Designing a minibinder against a bS18 alanine N-acetyltransferase

This site poses a problem of mixed chemistry. On the [ribosomal protein bS18]-alanine N-acetyltransferase from Eubacteriales, acidic and basic side chains lie among aromatic rings and polar loops, and a binder has to complement them within one surface.

Target sequence: MNLIVVPMAEKHIKAVEEMEQACFPTPWTEDGLRAELTSDTAVFRVALLDGVPAGYGGMHFVCGEGYIDNIAVLPAMRRCGIGKTIVESLINFAERHNGVFVSLEVRESNAPAIALYTKLNFQETGRRRGFYTKPPEDALILTKSFSK

Starting minibinder, 94 residues: ERHVREEWESRTGRFIVIVADAGPDPDGRPLLHAFVRYLDGGRITSAYFIVLADAPEAEVEALLLDAHRARGVDLTDRDDIDEILAIVRDFAEQ

Predicted complex (target, then binder):
């Protein structure tokens, strides 16, 4: 099994749209995904498992600050380290570009995601009360700081 | 660090506004970054624009609306728009 992560490009948009439909009740449109290809702040990656798109994720990186928007892995491909590898690629981008931190929001009940980010040395730096709906739930703010 | 940044939670909790200094334009006029991060369909979505720190409020509103339209969102709630505009103005005046 060969897992690699590459920059998202036009040729991936159809597959990423399919991942959106599989993972989210209100998926981003093909045009919305394509807009990220030309955004000056967007850093988006596709995970390829044996050459086949299996996950994607991205952040907006502005003035050394990374804000993760999405990490999506096809349900059948979960627990194969795909999500971790995508986040590592975003972290590496931030480090190579003199980043100050990478940050995200996560449901406080999402123990698997919190465990993943904790292993990657994200730390809780805040909480947004009642941020999520259906059901209502707080978000934890998890941040990985760079000290180079 | 030389970068100045503030994060503002909306009164309703429906969105977060992140504003930051973006350095000068080619004529030396101060620019700001603005992100609006919101929960849409159970996920975080961001709309981003750059604006002159001294831009008229109508210009800021146009950029805000255009950034949301680029994401397939027509931002129409007047109270939300006014709150975002006030946050940008208050930051610019510091």
């Amino acid at each position: 099994m060969n897992l690699i992560v590459v920059p998202m490009a036009e040729k991936h948009i159809k597959a990423v749209e399919e991942m959106e439909q599989a993972c989210f009740p209100t998926p981003w449109t093909e045009d919305g995904l394509r807009a990220e290809l030309t955004s000056d702040t967007a850093v988006f990656r596709v995970a390829l498992l044996d050459g086949v798109p299996a996950g994607y994720g991205g952040m907006h990186f502005v003035c050394g600050e990374g804000y993760i928007d999405n990490i999506a892995v096809l349900p059948a491909m979960r627990r194969c380290g795909i999500g971790k590898t995508i986040v590592e690629s975003l972290i590496n981008f931030a480090e190579r570009h003199n980043g100050v931190f990478v940050s995200l929001e996560v449901r406080e009940s999402n123990a698997p995601a919190i465990a993943l980010y904790t292993k990657l040395n994200f730390q809780e730096t805040g909480r947004r009360r009642g941020f999520y709906t259906k059901p209502p739930e707080d978000a934890l703010i998890l941040t990985k700081s760079f000290s180079k | 660090e030389r970068h100045v940044r503030e994060e503002w939670e909306s009164r309703t909790g429906r969105f977060i506004v992140i504003v930051a200094d973006a350095g000068p334009d080619p004529d030396g006029r101060p620019l700001l970054h603005a992100f609006v991060r919101y929960l849409d369909g159970g996920r975080i979505t961001s709309a981003y624009f750059i604006v002159l720190a001294d831009a008229p409020e109508a210009e800021v509103e146009a950029l805000l609306l255009d950034a949301h339209r680029a994401r397939g969102v027509d931002l129409t709630d007047r109270d939300d728009i006014d709150e975002i505009l006030a946050i940008v103005r208050d930051f610019a005046e510091q």

All structures and outcomes here were computed rather than measured, so real binding may differ. Each candidate was made from the best design so far. Mutated residues always belong to the binder, and the partners they touched belong to the target.

1. Glu7 to Leu and Glu9 to Arg changed strand 1, where Glu7 formed a salt bridge with target Arg128 and Glu9 grazed it. The predicted verdict was weaker binding than the start. No reliable pose emerged, so an electrostatic penalty near that arginine was only a guess.

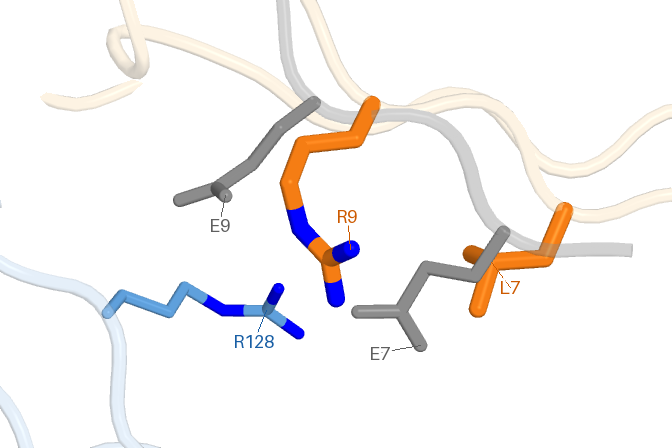
Glu7 to Leu and Glu9 to Arg near target Arg128, with old side chains gray, new ones orange and target residues blue. Throughout, dashed lines are the polar contacts of just the one model drawn; the text counts only contacts that most of the models share.

2. His33 to Leu (strand 3), Tyr48 to Asp (strand 4) and Glu83 to Arg (helix 2) came together. His33 had touched target Val62 and Cys63, Tyr48 had touched Thr41 and Val62, and Glu83 had no stable partner. This candidate was predicted to bind far more strongly than the start, and all three mutations were carried forward. The pose shifted: Leu33 met target Thr41, while Asp48 hydrogen-bonded to target Ser39 and the backbone of Asp40 and Thr41. Arg83 made no lasting contact, and binder Glu7 lost its salt bridge. A short carboxylate probably suited this polar loop despite the nearby negative charge, though no mutation was tested alone.

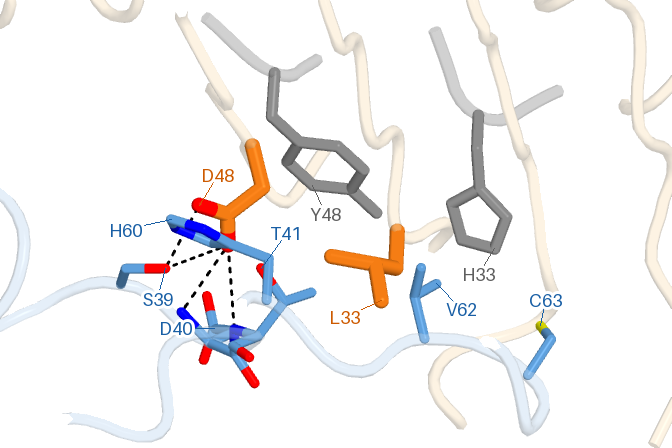
Tyr48 to Asp and His33 to Leu with target Ser39, Asp40, Thr41, Val62 and Cys63.

3. Ala20 to Tyr (strand 2) accompanied Phe35 to Gln (strand 3) and Ile44 to Met (strand 4). Ala20 had grazed target Cys63, Phe35 had covered His60, Val62 and Tyr67, and Ile44 had met Glu105 and Phe131. Compared with the best design so far, predicted affinity fell sharply. Tyr20 reached target Val62 and Cys63, Met44 made only glancing contacts, and Gln35 gave up Tyr67 while hydrogen-bonding to Thr41. Burying a polar amide against a largely nonpolar patch may have been costly.

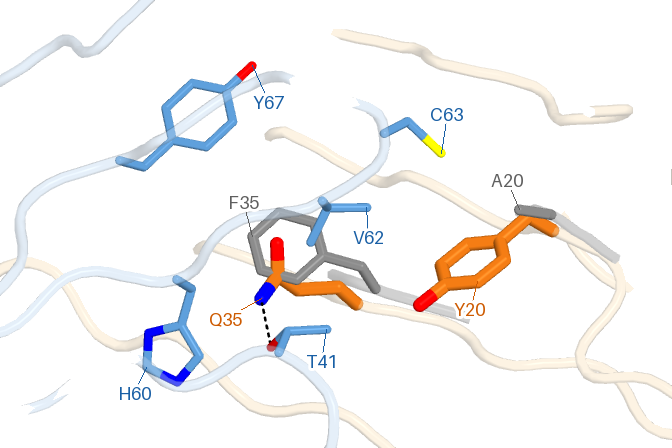
Phe35 to Gln and Ala20 to Tyr with target Thr41, His60, Val62, Cys63 and Tyr67.

4. Arg37 to Tyr (strand 3) was paired with Arg71 to His (helix 1). Arg37 had formed salt bridges with target Asp69 and Glu105, lain against Tyr67 and hydrogen-bonded to the Ile68 backbone, while Arg71 had paired with Glu36. Owing to these mutations, the modelled complex weakened greatly. Its geometry was too uncertain to read, but removing two cations that faced acids was a plausible cause.

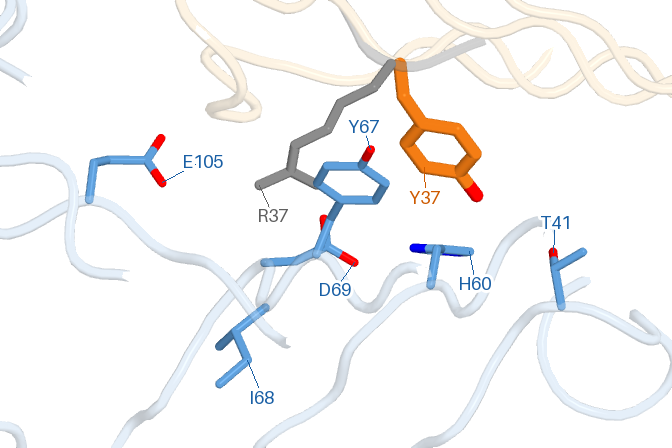
Arg37 to Tyr with target Tyr67, Ile68, Asp69 and Glu105.

5. Arg5 to Glu (strand 1) joined Arg37 to Glu and Leu39 to Tyr (strand 3). Arg5 had engaged target Glu65 and Tyr67, Arg37 had bridged Asp69 and Glu105, and Leu39 had touched Glu105, Arg128 and Phe131. With these mutations, the binder was expected to bind far less avidly. Glu5 retained a hydrogen bond to target Tyr67 and Tyr39 made one to the Phe131 backbone, but both new glutamates faced acids, suggesting repulsion.

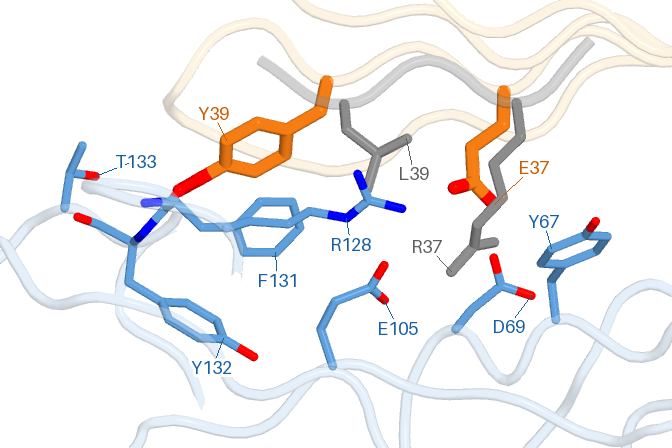
Arg37 to Glu and Leu39 to Tyr with target Asp69, Glu105, Arg128 and Phe131.

6. His3 to Tyr (strand 1), Arg37 to Tyr and Leu39 to Met altered residues touching target Cys63, the Asp69/Glu105 pair and the Phe131 region, respectively. The computed verdict was that binding worsened. Tyr3 kept its contact, while Met39 retained only target Arg128. Tyr37 stayed against target Tyr67 and hydrogen-bonded to Glu105, probably a poor substitute for arginine's salt bridges.

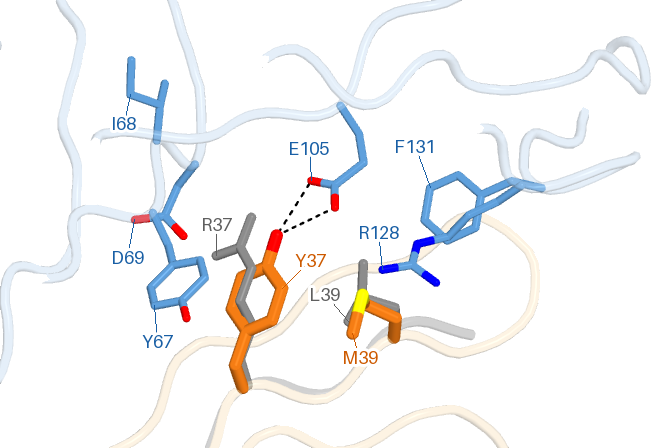
Arg37 to Tyr and Leu39 to Met with target Tyr67, Asp69, Glu105, Arg128 and Phe131.

7. Phe35 to Tyr, binder Asp40 to Ile (strand 3) and Ser46 to Leu (strand 4) came next. Phe35 had covered the target's Val62 patch, Asp40 had brushed Phe131, and Ser46 had touched His60 and hydrogen-bonded to Asp69. The candidate was predicted to bind much less strongly than the best design so far. Tyr35 lost target Tyr67, Ile40 found no stable partner, and Leu46 lay against Trp28 and His60 without the hydrogen bond. Extra bulk at 46 or a hydroxyl at 35 could have been responsible.

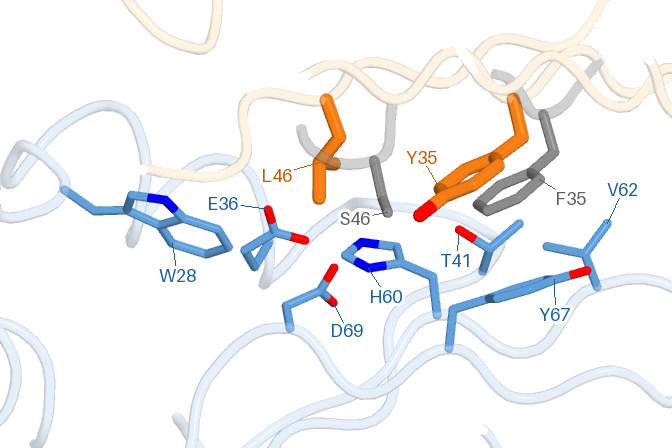
Phe35 to Tyr and Ser46 to Leu with target Trp28, His60, Val62, Tyr67 and Asp69.

8. Arg5 to Met, Ala20 to Val and Asp48 to Pro replaced residues that had, respectively, paired with target Glu65, grazed Cys63 and gripped the Ser39 to Thr41 loop. Against the best design so far, the model showed a large loss of affinity. Val20 touched target Cys63, Met5 only skimmed Tyr67, and Pro48 met His60 instead of the loop. The lost polar contacts probably mattered, and proline may also have distorted the strand.

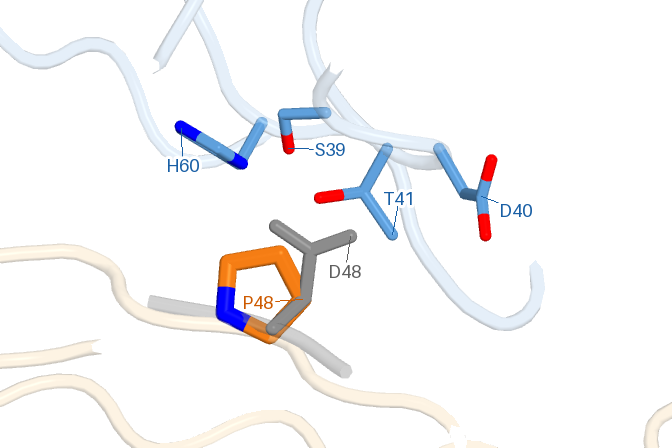
Asp48 to Pro with target Ser39, Asp40, Thr41 and His60.

9. His3 to Gln and Ala20 to Tyr, both beside target Cys63, were combined with Ile44 to Ala, where isoleucine had touched Glu105 and Phe131. The modelled complex stayed about as strong, and the mutations were not kept. Gln3 and Tyr20 both touched target Cys63, Tyr20 added Val62, and Ala44 hardly reached the target. Binder Ser46 also lost its hydrogen bond. Either these losses were cheap, or gains such as a salt bridge from binder Glu9 to target Arg128 offset them.

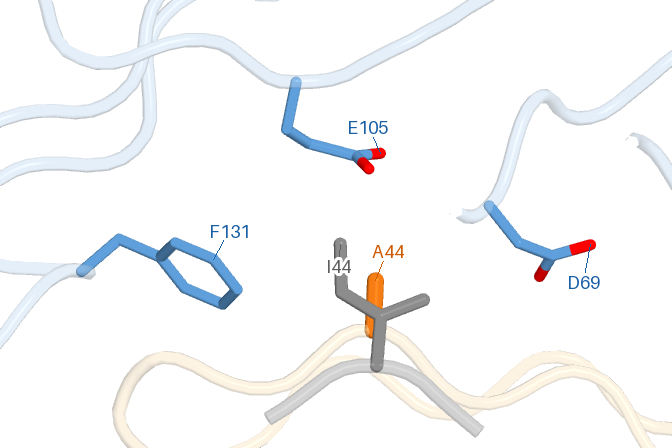
Ile44 to Ala with target Asp69, Glu105 and Phe131.

10. Phe35 to His and Arg71 to His changed the partners of the target's Val62 patch and Glu36. With this pair, much less avid binding was expected. His35 kept target His60 and Val62 but lost Tyr67, and His71 touched Glu36 without a salt bridge. Greater polarity at 35 and lost charge at 71 were both plausible causes.

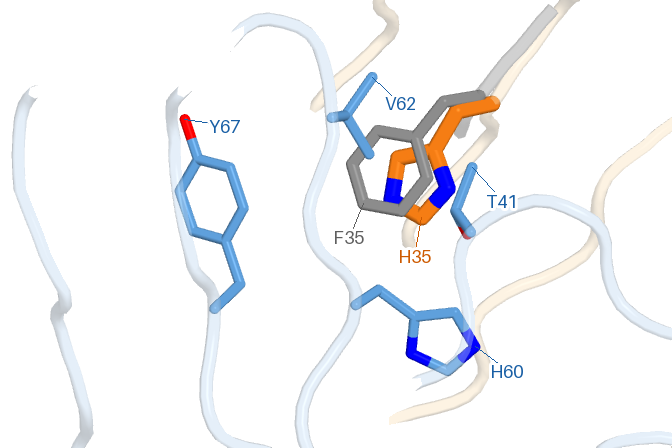
Phe35 to His with target Thr41, His60, Val62 and Tyr67.

11. Leu33 to Phe, Ile44 to Val and Arg71 to Ala altered the residues meeting target Thr41, Glu105/Phe131 and Glu36, respectively. The predicted verdict was far weaker binding. Phe33 still touched target Thr41, but Val44 made only faint contacts and Ala71 had no stable partner. Binder Asp48 also lost its packing against target Ser39. The missing salt bridge, or a larger ring crowding that loop, may have explained the drop.

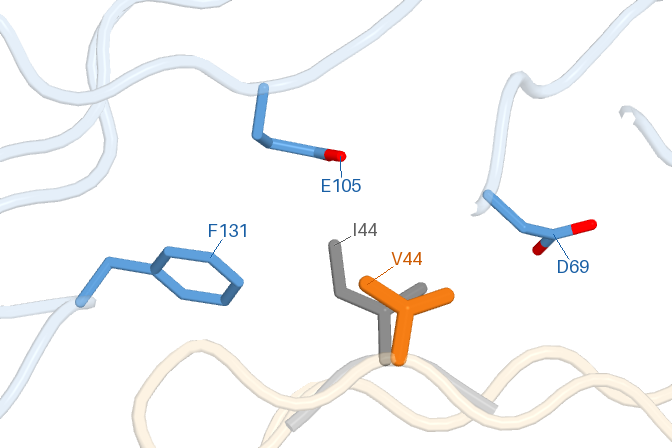
Ile44 to Val with target Asp69, Glu105 and Phe131.

12. Ser46 to Asn and Asp48 to His changed the strand 4 residues bonded to target Asp69 and the Ser39 loop. This candidate was computed to bind far less strongly than the best design so far. Asn46 preserved serine's contacts, whereas His48 merely rested on target Ser39. That pointed to the lost loop hydrogen bonds, although extra bulk at 46 could not be excluded.

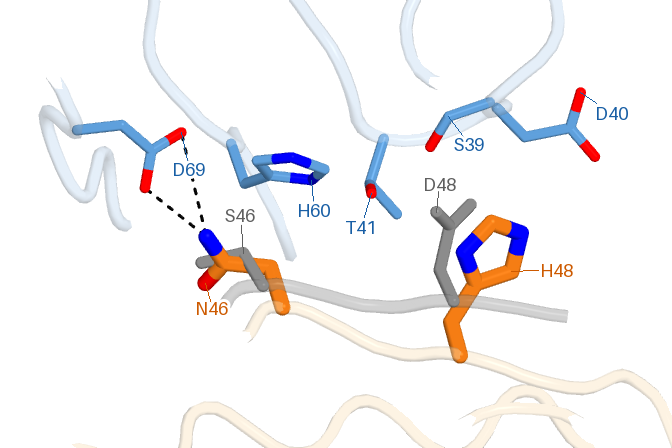
Asp48 to His and Ser46 to Asn with target Ser39, Asp40, Thr41, His60 and Asp69.

13. Arg14 to His (strand 2) came with Phe35 to Leu and Ile44 to Ala. Arg14 had sat near the like-charged target Arg128, Phe35 on the Val62 patch, and Ile44 on Glu105 and Phe131. Predicted affinity was essentially unchanged, so the best design so far stood. His14 hydrogen-bonded to target Arg128, Ala44 made little contact, and Leu35 held His60 and Val62. Since leucine lost target Tyr67 just as the polar replacements had, nonpolar character seemed more important at 35 than that contact.

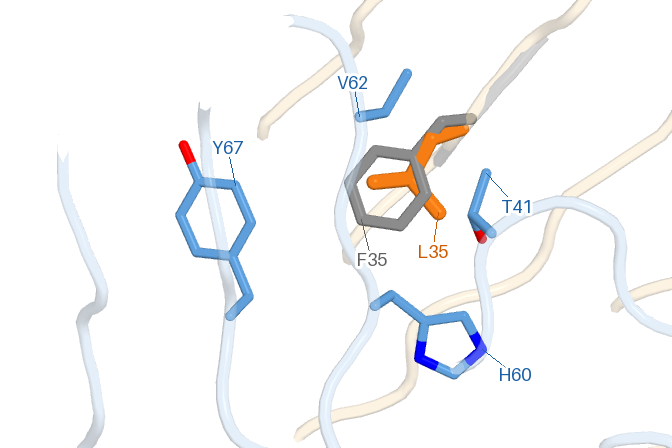
Phe35 to Leu with target Thr41, His60, Val62 and Tyr67.

14. Arg14 to Glu and Leu33 to Tyr changed the neighbors of target Arg128 and Thr41. Owing to the pair, the predicted complex weakened markedly. Glu14 gained a salt bridge to target Arg128, and Tyr33 moved onto target Asp40. These contacts did not readily explain the loss, though a bulky ring at 33 was again a suspect.

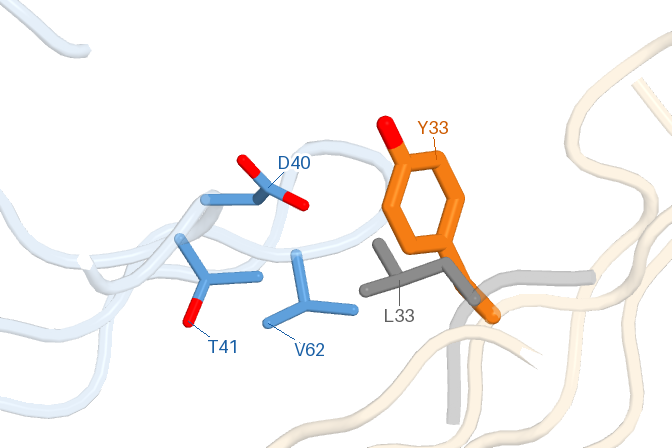
Leu33 to Tyr with target Asp40, Thr41 and Val62.

15. Arg14 to His was combined with binder Asp40 to Ala, where the old residues had sat near target Arg128 and brushed Phe131, respectively. With both, the binder was expected to bind more avidly, and it became the best design so far. His14 rested against target Arg128, while Ala40 still only brushed Phe131. Relief of charge repulsion may have helped, but candidates 13 and 14 had also removed it, alongside other mutations, without a gain. Neither mutation could take sole credit.

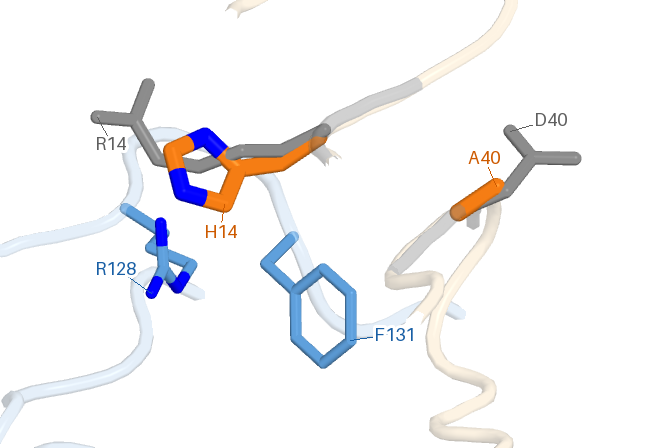
Arg14 to His and Asp40 to Ala with target Arg128 and Phe131.

16. Arg5 to Leu and Arg71 to Pro followed. Arg5 had engaged target Glu65 and Tyr67, and Arg71 had met Ala35 and Glu36. The computed verdict was weaker binding than candidate 15. Leu5 only skimmed its old partners, and Pro71 touched target Trp28 and Thr29 instead. The new packing apparently did not repay the lost salt bridges, and proline may have strained the helix.

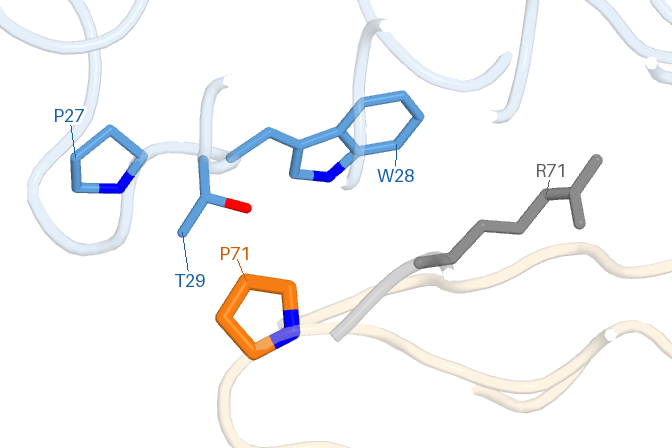
Arg71 to Pro with target Pro27, Trp28 and Thr29, the old binder overlaid on the new pose.

17. Leu33 to Tyr and Ser46 to Leu replaced the residues touching target Thr41 and His60/Asp69, respectively. Relative to the best design so far, predicted affinity dropped steeply. Tyr33 hydrogen-bonded to target Thr41, while Leu46 pressed against His60 and Asp69 with no hydrogen bond. Binder Arg37 lost its bridge to target Asp69, and binder Asp48 lost part of its hold on the loop. The larger side chains probably disturbed these neighboring polar contacts.

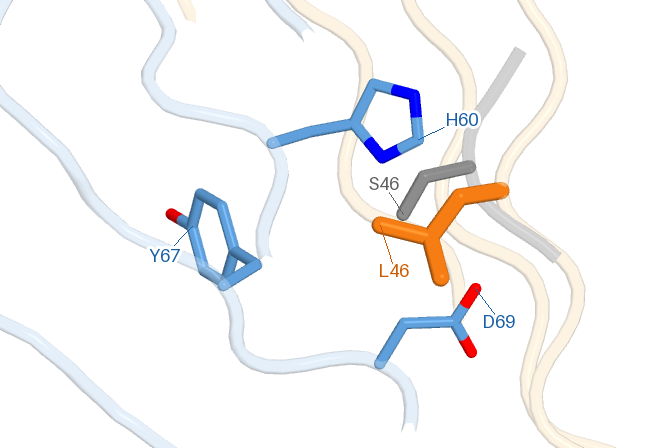
Ser46 to Leu with target His60, Tyr67 and Asp69.

The best design overall was candidate 15, predicted to bind far better than the start. It carried Arg14 to His, His33 to Leu, Asp40 to Ala, Tyr48 to Asp and Glu83 to Arg.

Final sequence: ERHVREEWESRTGHFIVIVADAGPDPDGRPLLLAFVRYLAGGRITSADFIVLADAPEAEVEALLLDAHRARGVDLTDRDDIDRILAIVRDFAEQ

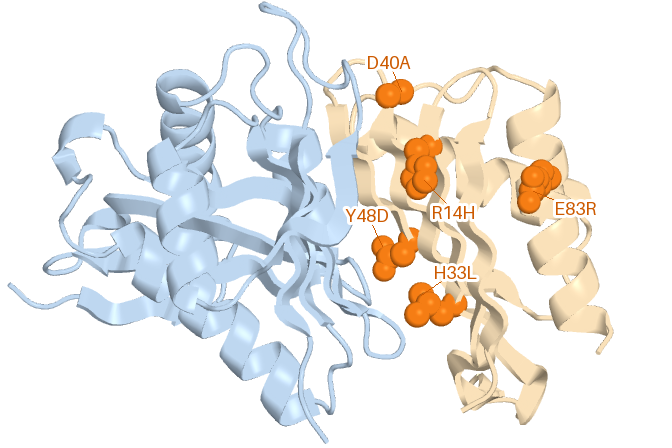
The final complex, with the target pale blue, the binder pale orange and side chains that differ from the start as orange spheres.

The predictions favored a binder sheet that answered the target's acids with arginines: Arg37 for Asp69 and Glu105, and Arg5 for Glu65, supported from the helix by Arg71 for Glu36. They favored a nonpolar Phe or Leu at binder position 35 over target His60 and Val62, a small Ser46 beside target Asp69, and Asp48 bonded to the target's Ser39 to Thr41 loop with Leu33 alongside. Binder His14 and Leu39 suited the area around target Arg128, while position 44 tolerated alanine.

Because the mutations came in groups, these preferences remained inferences. On that basis, the predictions argued against removing or reversing those arginine charges, and against polar groups at 35, large aromatic rings at 33, bulk at 46 and anything at 48 that gave up the loop hydrogen bonds.